# Nanobody mutations at the surface of a CSD domain-containing protein

The target was a CSD domain-containing protein: MAPRQVGIVKSFNDEKGFGLITPAGGGADLFVHFRNIQASGFKSLKEGQQVTFVAVQGQKGMQANEVITEE

The starting nanobody, numbered sequentially, was: QVQLVESGGGLVQAGGSLRLSCAASGSTSLISARGWYRQAPGKQRDFLAVIVKAGATDYADSVKGRFTISRDNAKNTAYLQMNSLKVEDTAVYYCAAQLLTDPGRLYWGQGTQVTVSS

Computed backbone of the complex, before any changes:
């Protein structure tokens, strides 16, 4: 079971529904698709927002799943 | 300012299909996403589906495989194709839009009634 990590939203494009998260512990940015934000309905992130997530291997590189906004 | 008008609701037999439309007017270039919710009597308004301007979608588990959201950006219209309808799908269906200027706020249509008879 992959550990839950902390990161900061680097960018999020509302029209495309995806963005990037910079992990607090270092390493490459992770892709986040709006489907993987744990919220109901319309989902968006803001640059600078703190999140937690589970890193997984996706088809285009590392992806952040189970993304939860921390404030 | 964005106005949303739903159409296509009505009475349909269980197992049937229905297609809802959501026409937008006003500052439509600011719309970043459109979606559908529904509210049955005595229940909360529930999320069904969302489509972002570029075409990516998400669905509530309860409707995956039966409902399909789509949009025509040139006509400023979003659609909800509902197949294999069940009596429990009976509700008022609402269109919602998210704007680039305020992504935390949703703009709502007036709703259209869908009634599924057994």
């Amino acid at each position: 079971m992959a550990p839950r990590q902390v990161g900061i939203v680097k960018s999020f494009n509302d029209e495309k529904g995806f963005g990037l998260i910079t992990p607090a512990g270092g390493g490459a940015d992770l892709f986040v698709h709006f489907r993987n934000i744990q919220a109901s309905g319309f989902k968006s992130l803001k640059e600078g927002q703190q999140v937690t997530f589970v890193a997984v291997q996706g088809q285009k590189g590392m992806q952040a799943n189970e993304v939860i906004t921390e404030e | 300012q964005v106005q949303l008008v739903e159409s296509g609701g009505g009475l349909v037999q269980a197992g049937g299909s229905l297609r809802l439309s959501c026409a937008a007017s006003g500052s439509t270039s600011l719309i970043s996403a459109r979606g559908w919710y529904r509210q049955a009597p005595g229940k909360q308004r529930d999320f069904l589906a969302v489509i972002v301007k570029a075409g990516a979608t998400d669905y509530a588990d309860s409707v995956k495989g039966r409902f399909t959201i789509s949009r025509d950006n040139a006509k400023n219209t979003a659609y909800l194709q509902m197949n294999s309808l069940k009596v429990e799908d009976t509700a008022v269906y609402y269109c919602a839009a998210q704007l680039l200027t305020d992504p935390g706020r949703l703009y709502w249509g007036q709703g259209t009634q869908v009634t599924v008879s057994s």

All structures and binding effects were computed, and none was measured experimentally.

## The surface around target Phe34 and Phe42

The A33W/T57E mutant showed much poorer predicted binding than the starting nanobody, which remained the working design. Binder Ala33 in CDR1 had rested against target Phe42, and binder Thr57 in CDR2 had hydrogen-bonded through its backbone to target Arg35. The mutant could not be placed reliably, so its contacts were unknown. Tryptophan may have been too bulky, though the added glutamate could also have mattered.

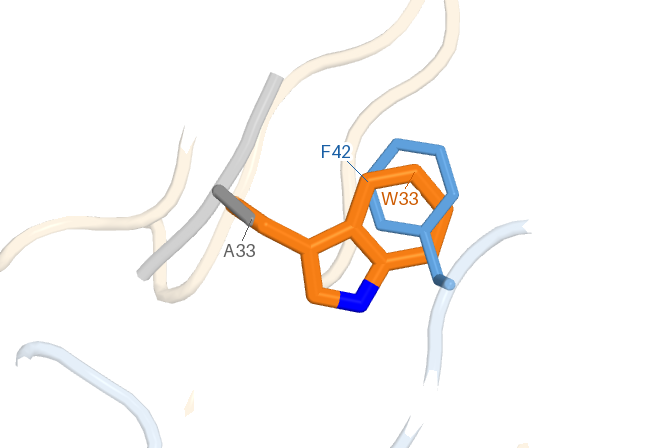
A33W is overlaid on the earlier pose, with the old side chain gray, the new one orange and target Phe42 blue. Only one of the repeated predictions is pictured each time, with dashes for its possible hydrogen bonds; the discussion ignores those that don't recur across predictions.

The modelled interaction with the target suffered greatly with D58N and L100M. Binder Asp58 in CDR2 had touched target Phe34 and Arg35 and formed a salt bridge with Lys43, while binder Leu100 in CDR3 had met target Glu15. No dependable arrangement emerged. Asparagine resembles aspartate in shape but lacks its charge, making the salt bridge a plausible casualty.

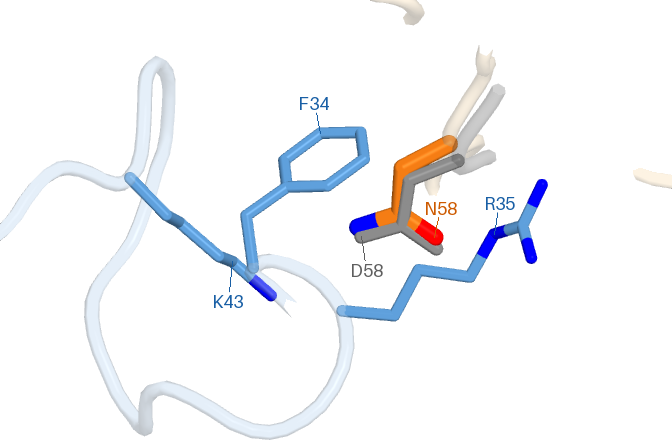
D58N is shown with target Phe34, Arg35 and Lys43.

A54N and Q98L, when placed in the working design, shifted predicted binding sharply for the worse. Binder Ala54 in CDR2 had shared a backbone hydrogen bond with target Glu15 and touched Lys16, and binder Gln98 in CDR3 had lain against target Phe42. The new geometry was uncertain. Asparagine might have disturbed the close backbone approach, or branched leucine might have fitted poorly beside the ring.

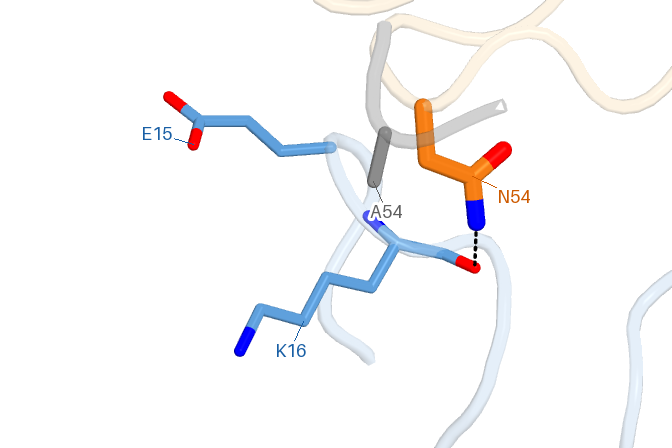
A54N is shown with target Glu15 and Lys16.

D58Y with A96G was expected to weaken the complex greatly, and the mutant found no convincing position on the target. Tyrosine replaced the binder's acidic partner for target Lys43 with a large neutral ring. Glycine removed the methyl group of binder Ala96, a CDR3 residue that had contacted target Phe42. Either change could have been costly.

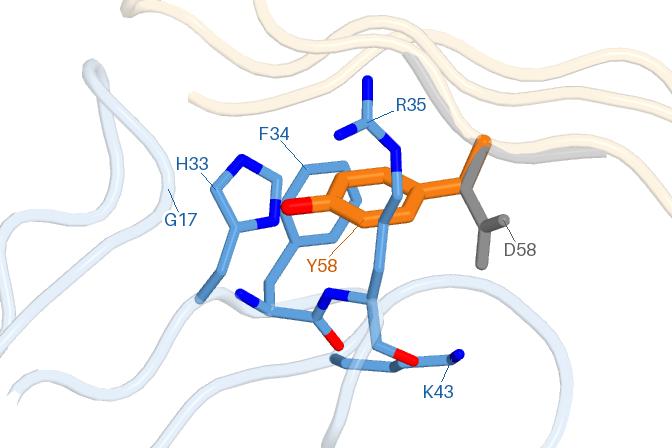
D58Y is overlaid on the earlier pose beside target Phe34, Arg35 and Lys43.

## The loops facing target Asp14, Glu15 and their neighbors

The predicted binding outcome for R34M with P103K, compared with the working design, was a gain. Binder position 34 in CDR1 only grazed target Phe42, whether arginine or methionine. In CDR3, binder Pro103 had brushed target Asp14 and Ser44, whereas Lys103 lay against target Asp14, formed a salt bridge with it and hydrogen-bonded to the backbone of target Leu45. A long, positive side chain appeared to suit this acidic spot, although neither mutation was tested alone. Both entered the working design.

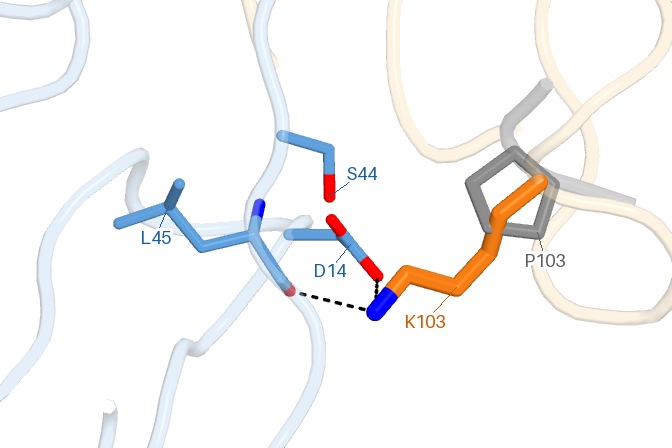
P103K is shown with target Asp14, Ser44 and Leu45.

K53S and T57S, both in CDR2, seemed to leave predicted affinity lower, and neither was kept. Binder Lys53 had engaged target Glu15 through packing, a salt bridge and a hydrogen bond between backbones, but the short, neutral Ser53 scarcely reached it. Binder Ser57 preserved threonine's backbone hydrogen bond to target Arg35. The visible loss was therefore at position 53, though a cost at 57 could not be excluded.

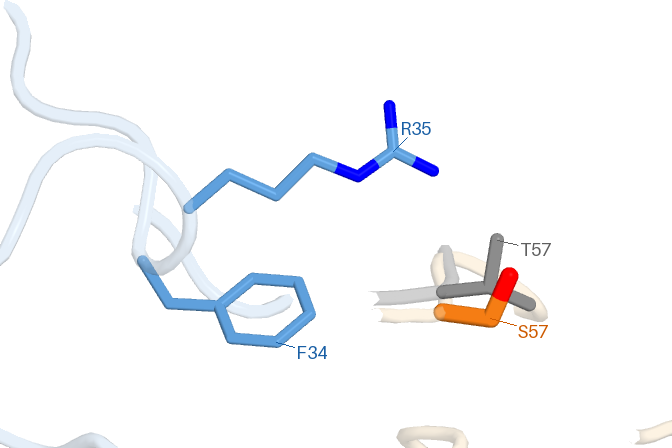
T57S is shown with target Phe34 and Arg35.

The S32G/L100Q mutant showed far poorer computed binding. Binder Ser32 in CDR1 had contacted target Asp14, and binder Leu100 had contacted target Glu15. With no trustworthy model of the new complex, the cause remained open. Glycine may have loosened CDR1, and polar glutamine may have packed less well than leucine.

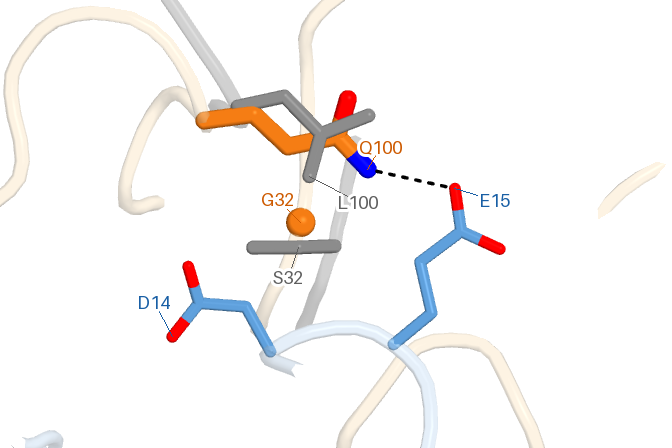
L100Q and S32G are shown with target Asp14 and Glu15.

The predicted interaction suffered badly with A56I and A96L. Binder Ala56 in CDR2 had sat against target Phe34, and binder Ala96 against target Phe42. The mutant's placement was unresolved. Both replacements were hydrophobic, which generally suits aromatic partners, but where alanine already reached the ring there may have been no room for more.

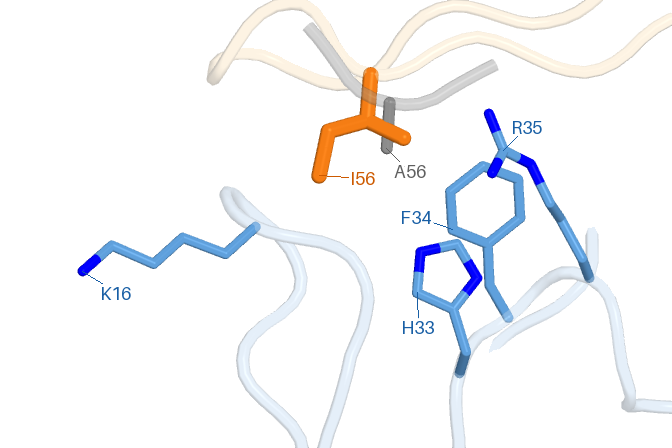
A56I is shown with target Lys16, His33, Phe34 and Arg35.

S32R and L100F, introduced into the working design, shifted modelled binding favorably. Binder Arg32 kept serine's contact with target Asp14 and added hydrogen bonds to the backbones of target Asp14 and Lys43. Binder Phe100 covered both target Asp14 and Glu15, where leucine had met only Glu15. Arginine's reach and hydrogen-bond donors plausibly helped it span separate target loops, while phenylalanine offered a broader packing surface.

Contacts also shifted elsewhere. Binder Ala54 gained packing against target Glu15, and binder Lys103 gained a hydrogen bond to target Ser44. Meanwhile, target Glu15 lost its contact with binder Val52, along with its salt bridge and backbone hydrogen bond to binder Lys53. Losing a salt bridge was thus compatible with an overall predicted gain, and both mutations were carried forward.

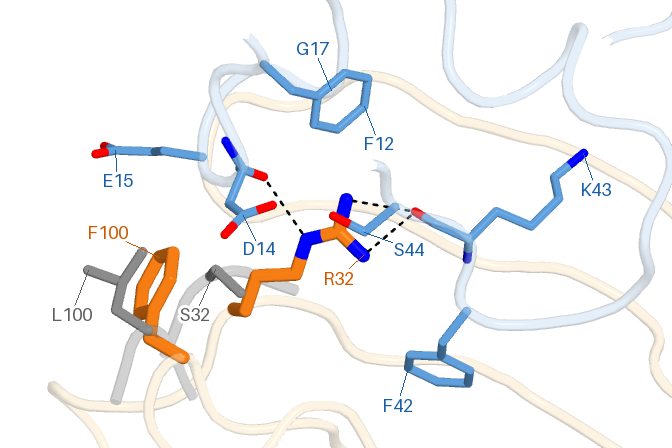
S32R and L100F are shown with target residues including Asp14, Glu15 and Lys43.

## CDR1 and CDR2 beside the target's aromatic rings

A33R with A56Q was expected to weaken the complex severely. Binder Ala33 and Ala56 had nestled against target Phe42 and Phe34, respectively, and no clear binding mode survived their replacement. Long polar side chains may have crowded the rings or been costly to bury. Crowding would also have fitted the earlier results with tryptophan and isoleucine at these positions.

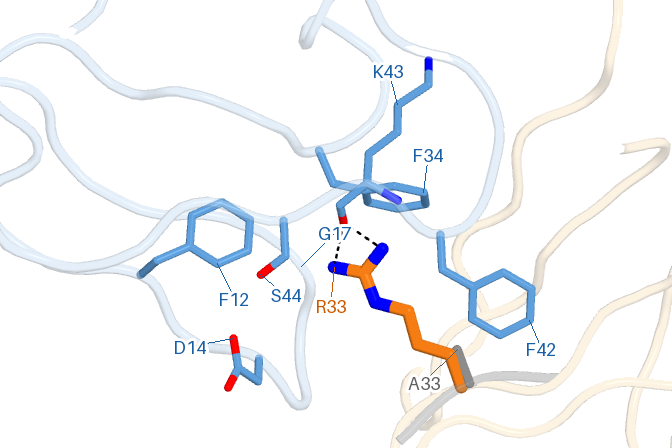
A33R is shown with target residues including Phe34 and Phe42.

For R32H with A54V, the computed outcome against the working design was a large loss. Binder Arg32 had linked the backbones of target Asp14 and Lys43, while binder Ala54 had touched target Glu15 and Lys16 and bonded to the Glu15 backbone. The new contacts could not be established. Histidine probably lacked arginine's reach, and valine, like asparagine before it, may have been too large for position 54.

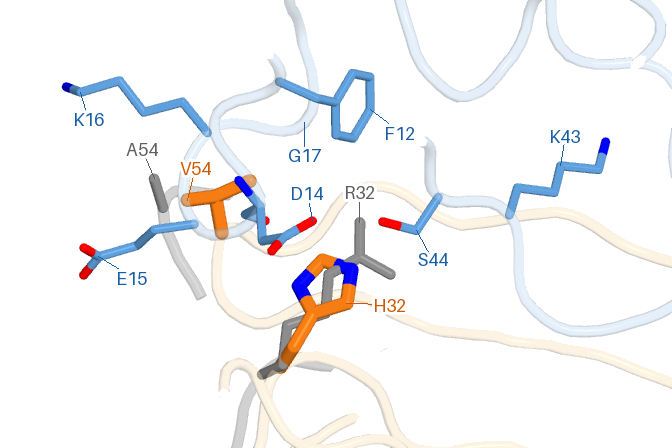
R32H and A54V are shown with target residues including Asp14, Glu15, Lys16 and Lys43.

G35V and D58E appeared to leave predicted affinity much lower. Binder Gly35 in CDR1 had only skimmed target Phe42, and binder Asp58 had paired with target Lys43 beside Phe34 and Arg35. The mutant had no well-defined orientation. Glutamate retained the negative charge, so its extra length, the branched bulk of valine, or both may have spoiled the fit.

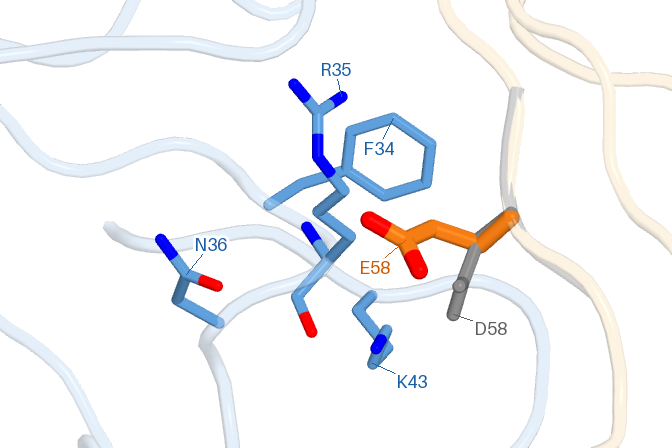
D58E is overlaid on the earlier pose beside target Phe34, Arg35, Asn36 and Lys43.

The A33Y/F100K mutant showed much weaker predicted binding and could not be positioned with confidence. Tyrosine again enlarged binder position 33, where alanine had met target Phe42. Lysine replaced the binder ring that had covered target Asp14 and Glu15. Any attraction to those acids was apparently outweighed, perhaps by crowding or lost packing.

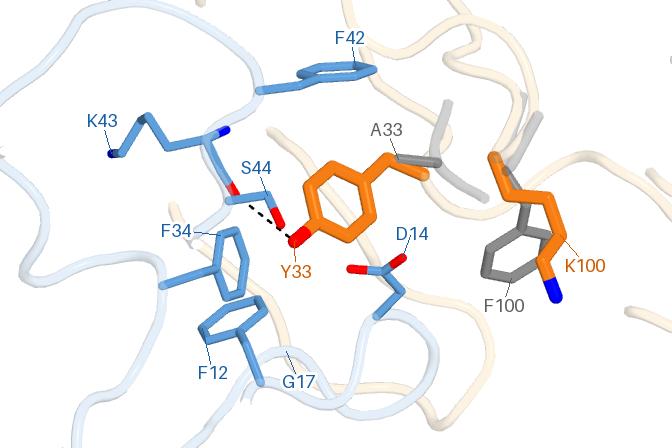
A33Y and F100K are shown with target residues including Asp14, Phe34 and Phe42.

The modelled interaction benefited from G35A and V52L, and both joined the working design. Binder Ala35 settled against target Phe42, which glycine had hardly reached. In CDR2, binder Leu52 retained valine's contact with target Phe34 but gave up that with Lys16. A methyl group at position 35 may have filled a gap too small for the valine tried earlier, although the gain could not be divided between the two mutations.

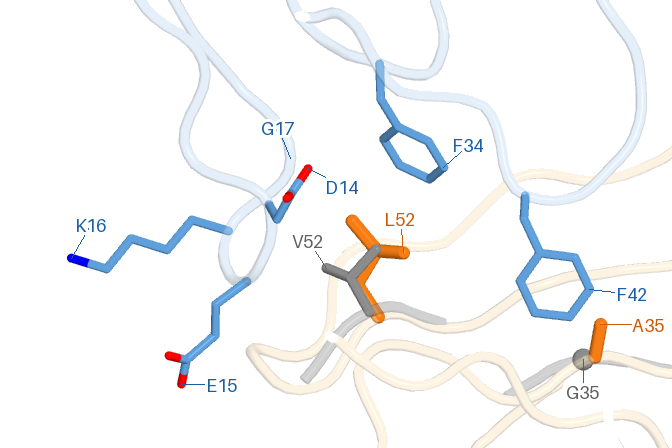
V52L and G35A are shown with target residues including Lys16, Phe34 and Phe42.

Placing A56R and D58N in the working design moved predicted binding steeply downward and left the complex's geometry in doubt. Binder Ala56 had touched target Phe34, and binder Asp58 had formed the salt bridge to target Lys43. Besides adding bulk, the pair made CDR2 more positive near target Arg35 and Lys43, which may have caused repulsion.

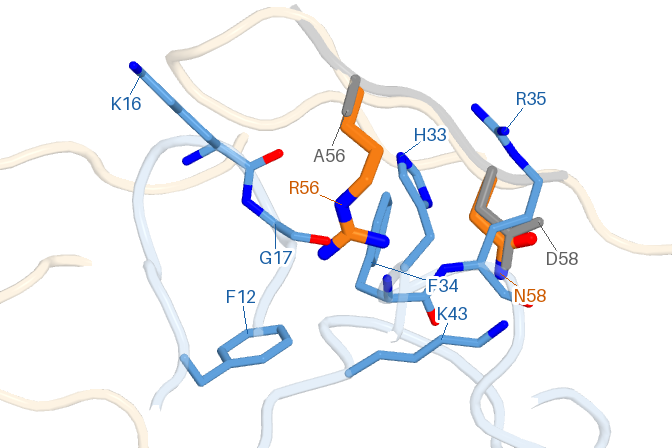
A56R and D58N are overlaid on the earlier pose beside target Phe34, Arg35 and Lys43.

## The polar rim and the adjoining hydrophobic patch

R32H with K53R was expected to weaken the complex greatly. Binder His32 still touched target Asp14 and bonded to its backbone, but lacked arginine's bond to the backbone of target Lys43. Binder Arg53 contacted target Glu15 as lysine had. Elsewhere, binder Phe47 gained contact with target Ser40, and binder Val50 lost contact with target Phe34. This supported the idea that reach mattered at position 32, without isolating it.

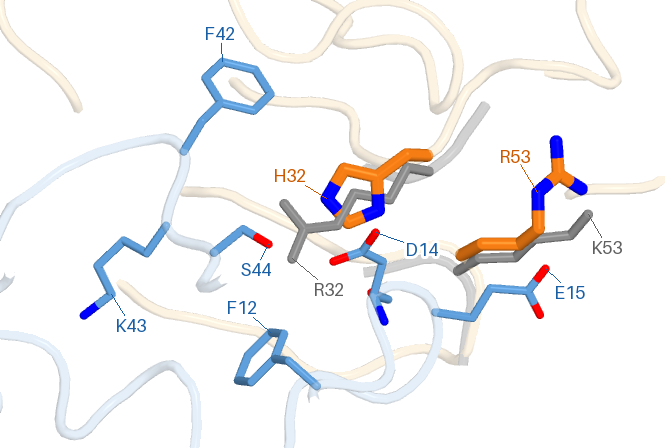
R32H and K53R are shown with target residues including Asp14, Glu15 and Lys43.

Relative to the working design, the predicted result of V50R with L52N was a heavy loss. In CDR2, binder Val50 had contacted target Phe34 and Phe42, and binder Leu52 had contacted target Phe34. No credible pose was obtained. Charged and polar groups were probably poor substitutes beside these rings, since burying them costs favorable interactions with water.

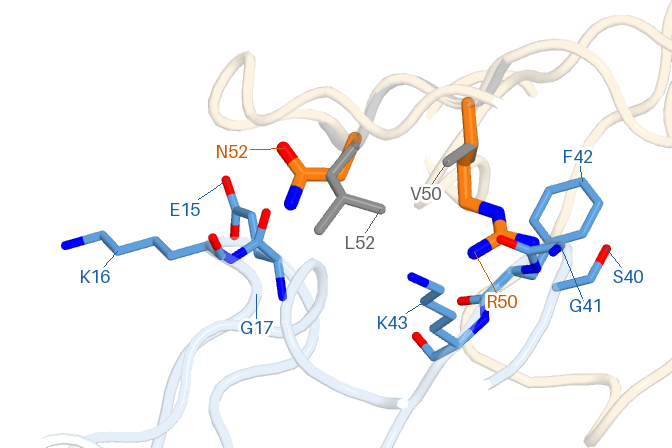
V50R and L52N are overlaid on the earlier pose beside target residues including Lys16, Phe42 and Lys43.

M34R and K103P, which restored the starting residues, seemed to leave computed affinity far lower. Binder Met34 had only grazed target Phe42, but binder Lys103 had formed a salt bridge with target Asp14 and a hydrogen bond with Ser44. Neither restored residue contacted the target consistently, and binder framework residues Tyr37 and Phe47 lost their respective contacts with target Phe42 and Gly41. The reversal supported keeping Met34 and Lys103 as a pair.

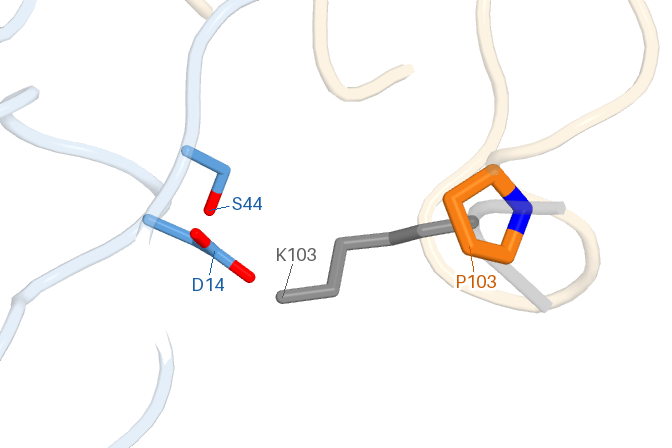
K103P is shown with target Asp14 and Ser44.

## The whole interface

The best design overall carried S32R, R34M, G35A, V52L, L100F and P103K. Its predicted binding was far better than that of the starting nanobody, although its interface was modelled with only moderate confidence.

Its sequence was: QVQLVESGGGLVQAGGSLRLSCAASGSTSLIRAMAWYRQAPGKQRDFLAVILKAGATDYADSVKGRFTISRDNAKNTAYLQMNSLKVEDTAVYYCAAQLFTDKGRLYWGQGTQVTVSS

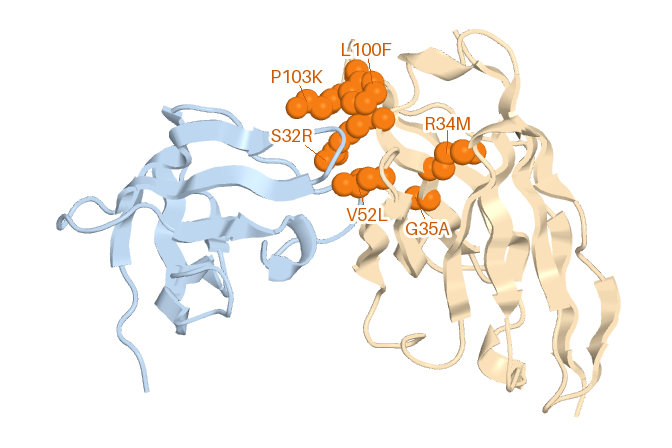
The final complex is shown with the target pale blue, the binder pale orange and the side chains changed from the start as orange spheres.

The predictions favored a close, largely hydrophobic fit around the target's phenylalanines. Binder Ala33, Ala35, Tyr37, Val50, Ala96, Gln98 and Leu106 surrounded target Phe42, while binder Val50, Leu52 and Ala56 met target Phe34. Around target Asp14 and Glu15, they favored long positive side chains at binder positions 32, 53 and 103 and an aromatic ring at 100. They also favored retaining binder Asp58 opposite target Lys43, and the best design kept the backbone hydrogen bonds from binder Ala54 and Thr57 to target Glu15 and Arg35.

Because the mutations came in pairs, preferences at single positions remained inferences. Within that limit, the predictions argued against enlarging the binder's alanines at 33, 54, 56 and 96, going beyond alanine at 35, putting polar groups at 50 and 52, replacing Asp58, or shortening the side chains at 32, 53 and 103.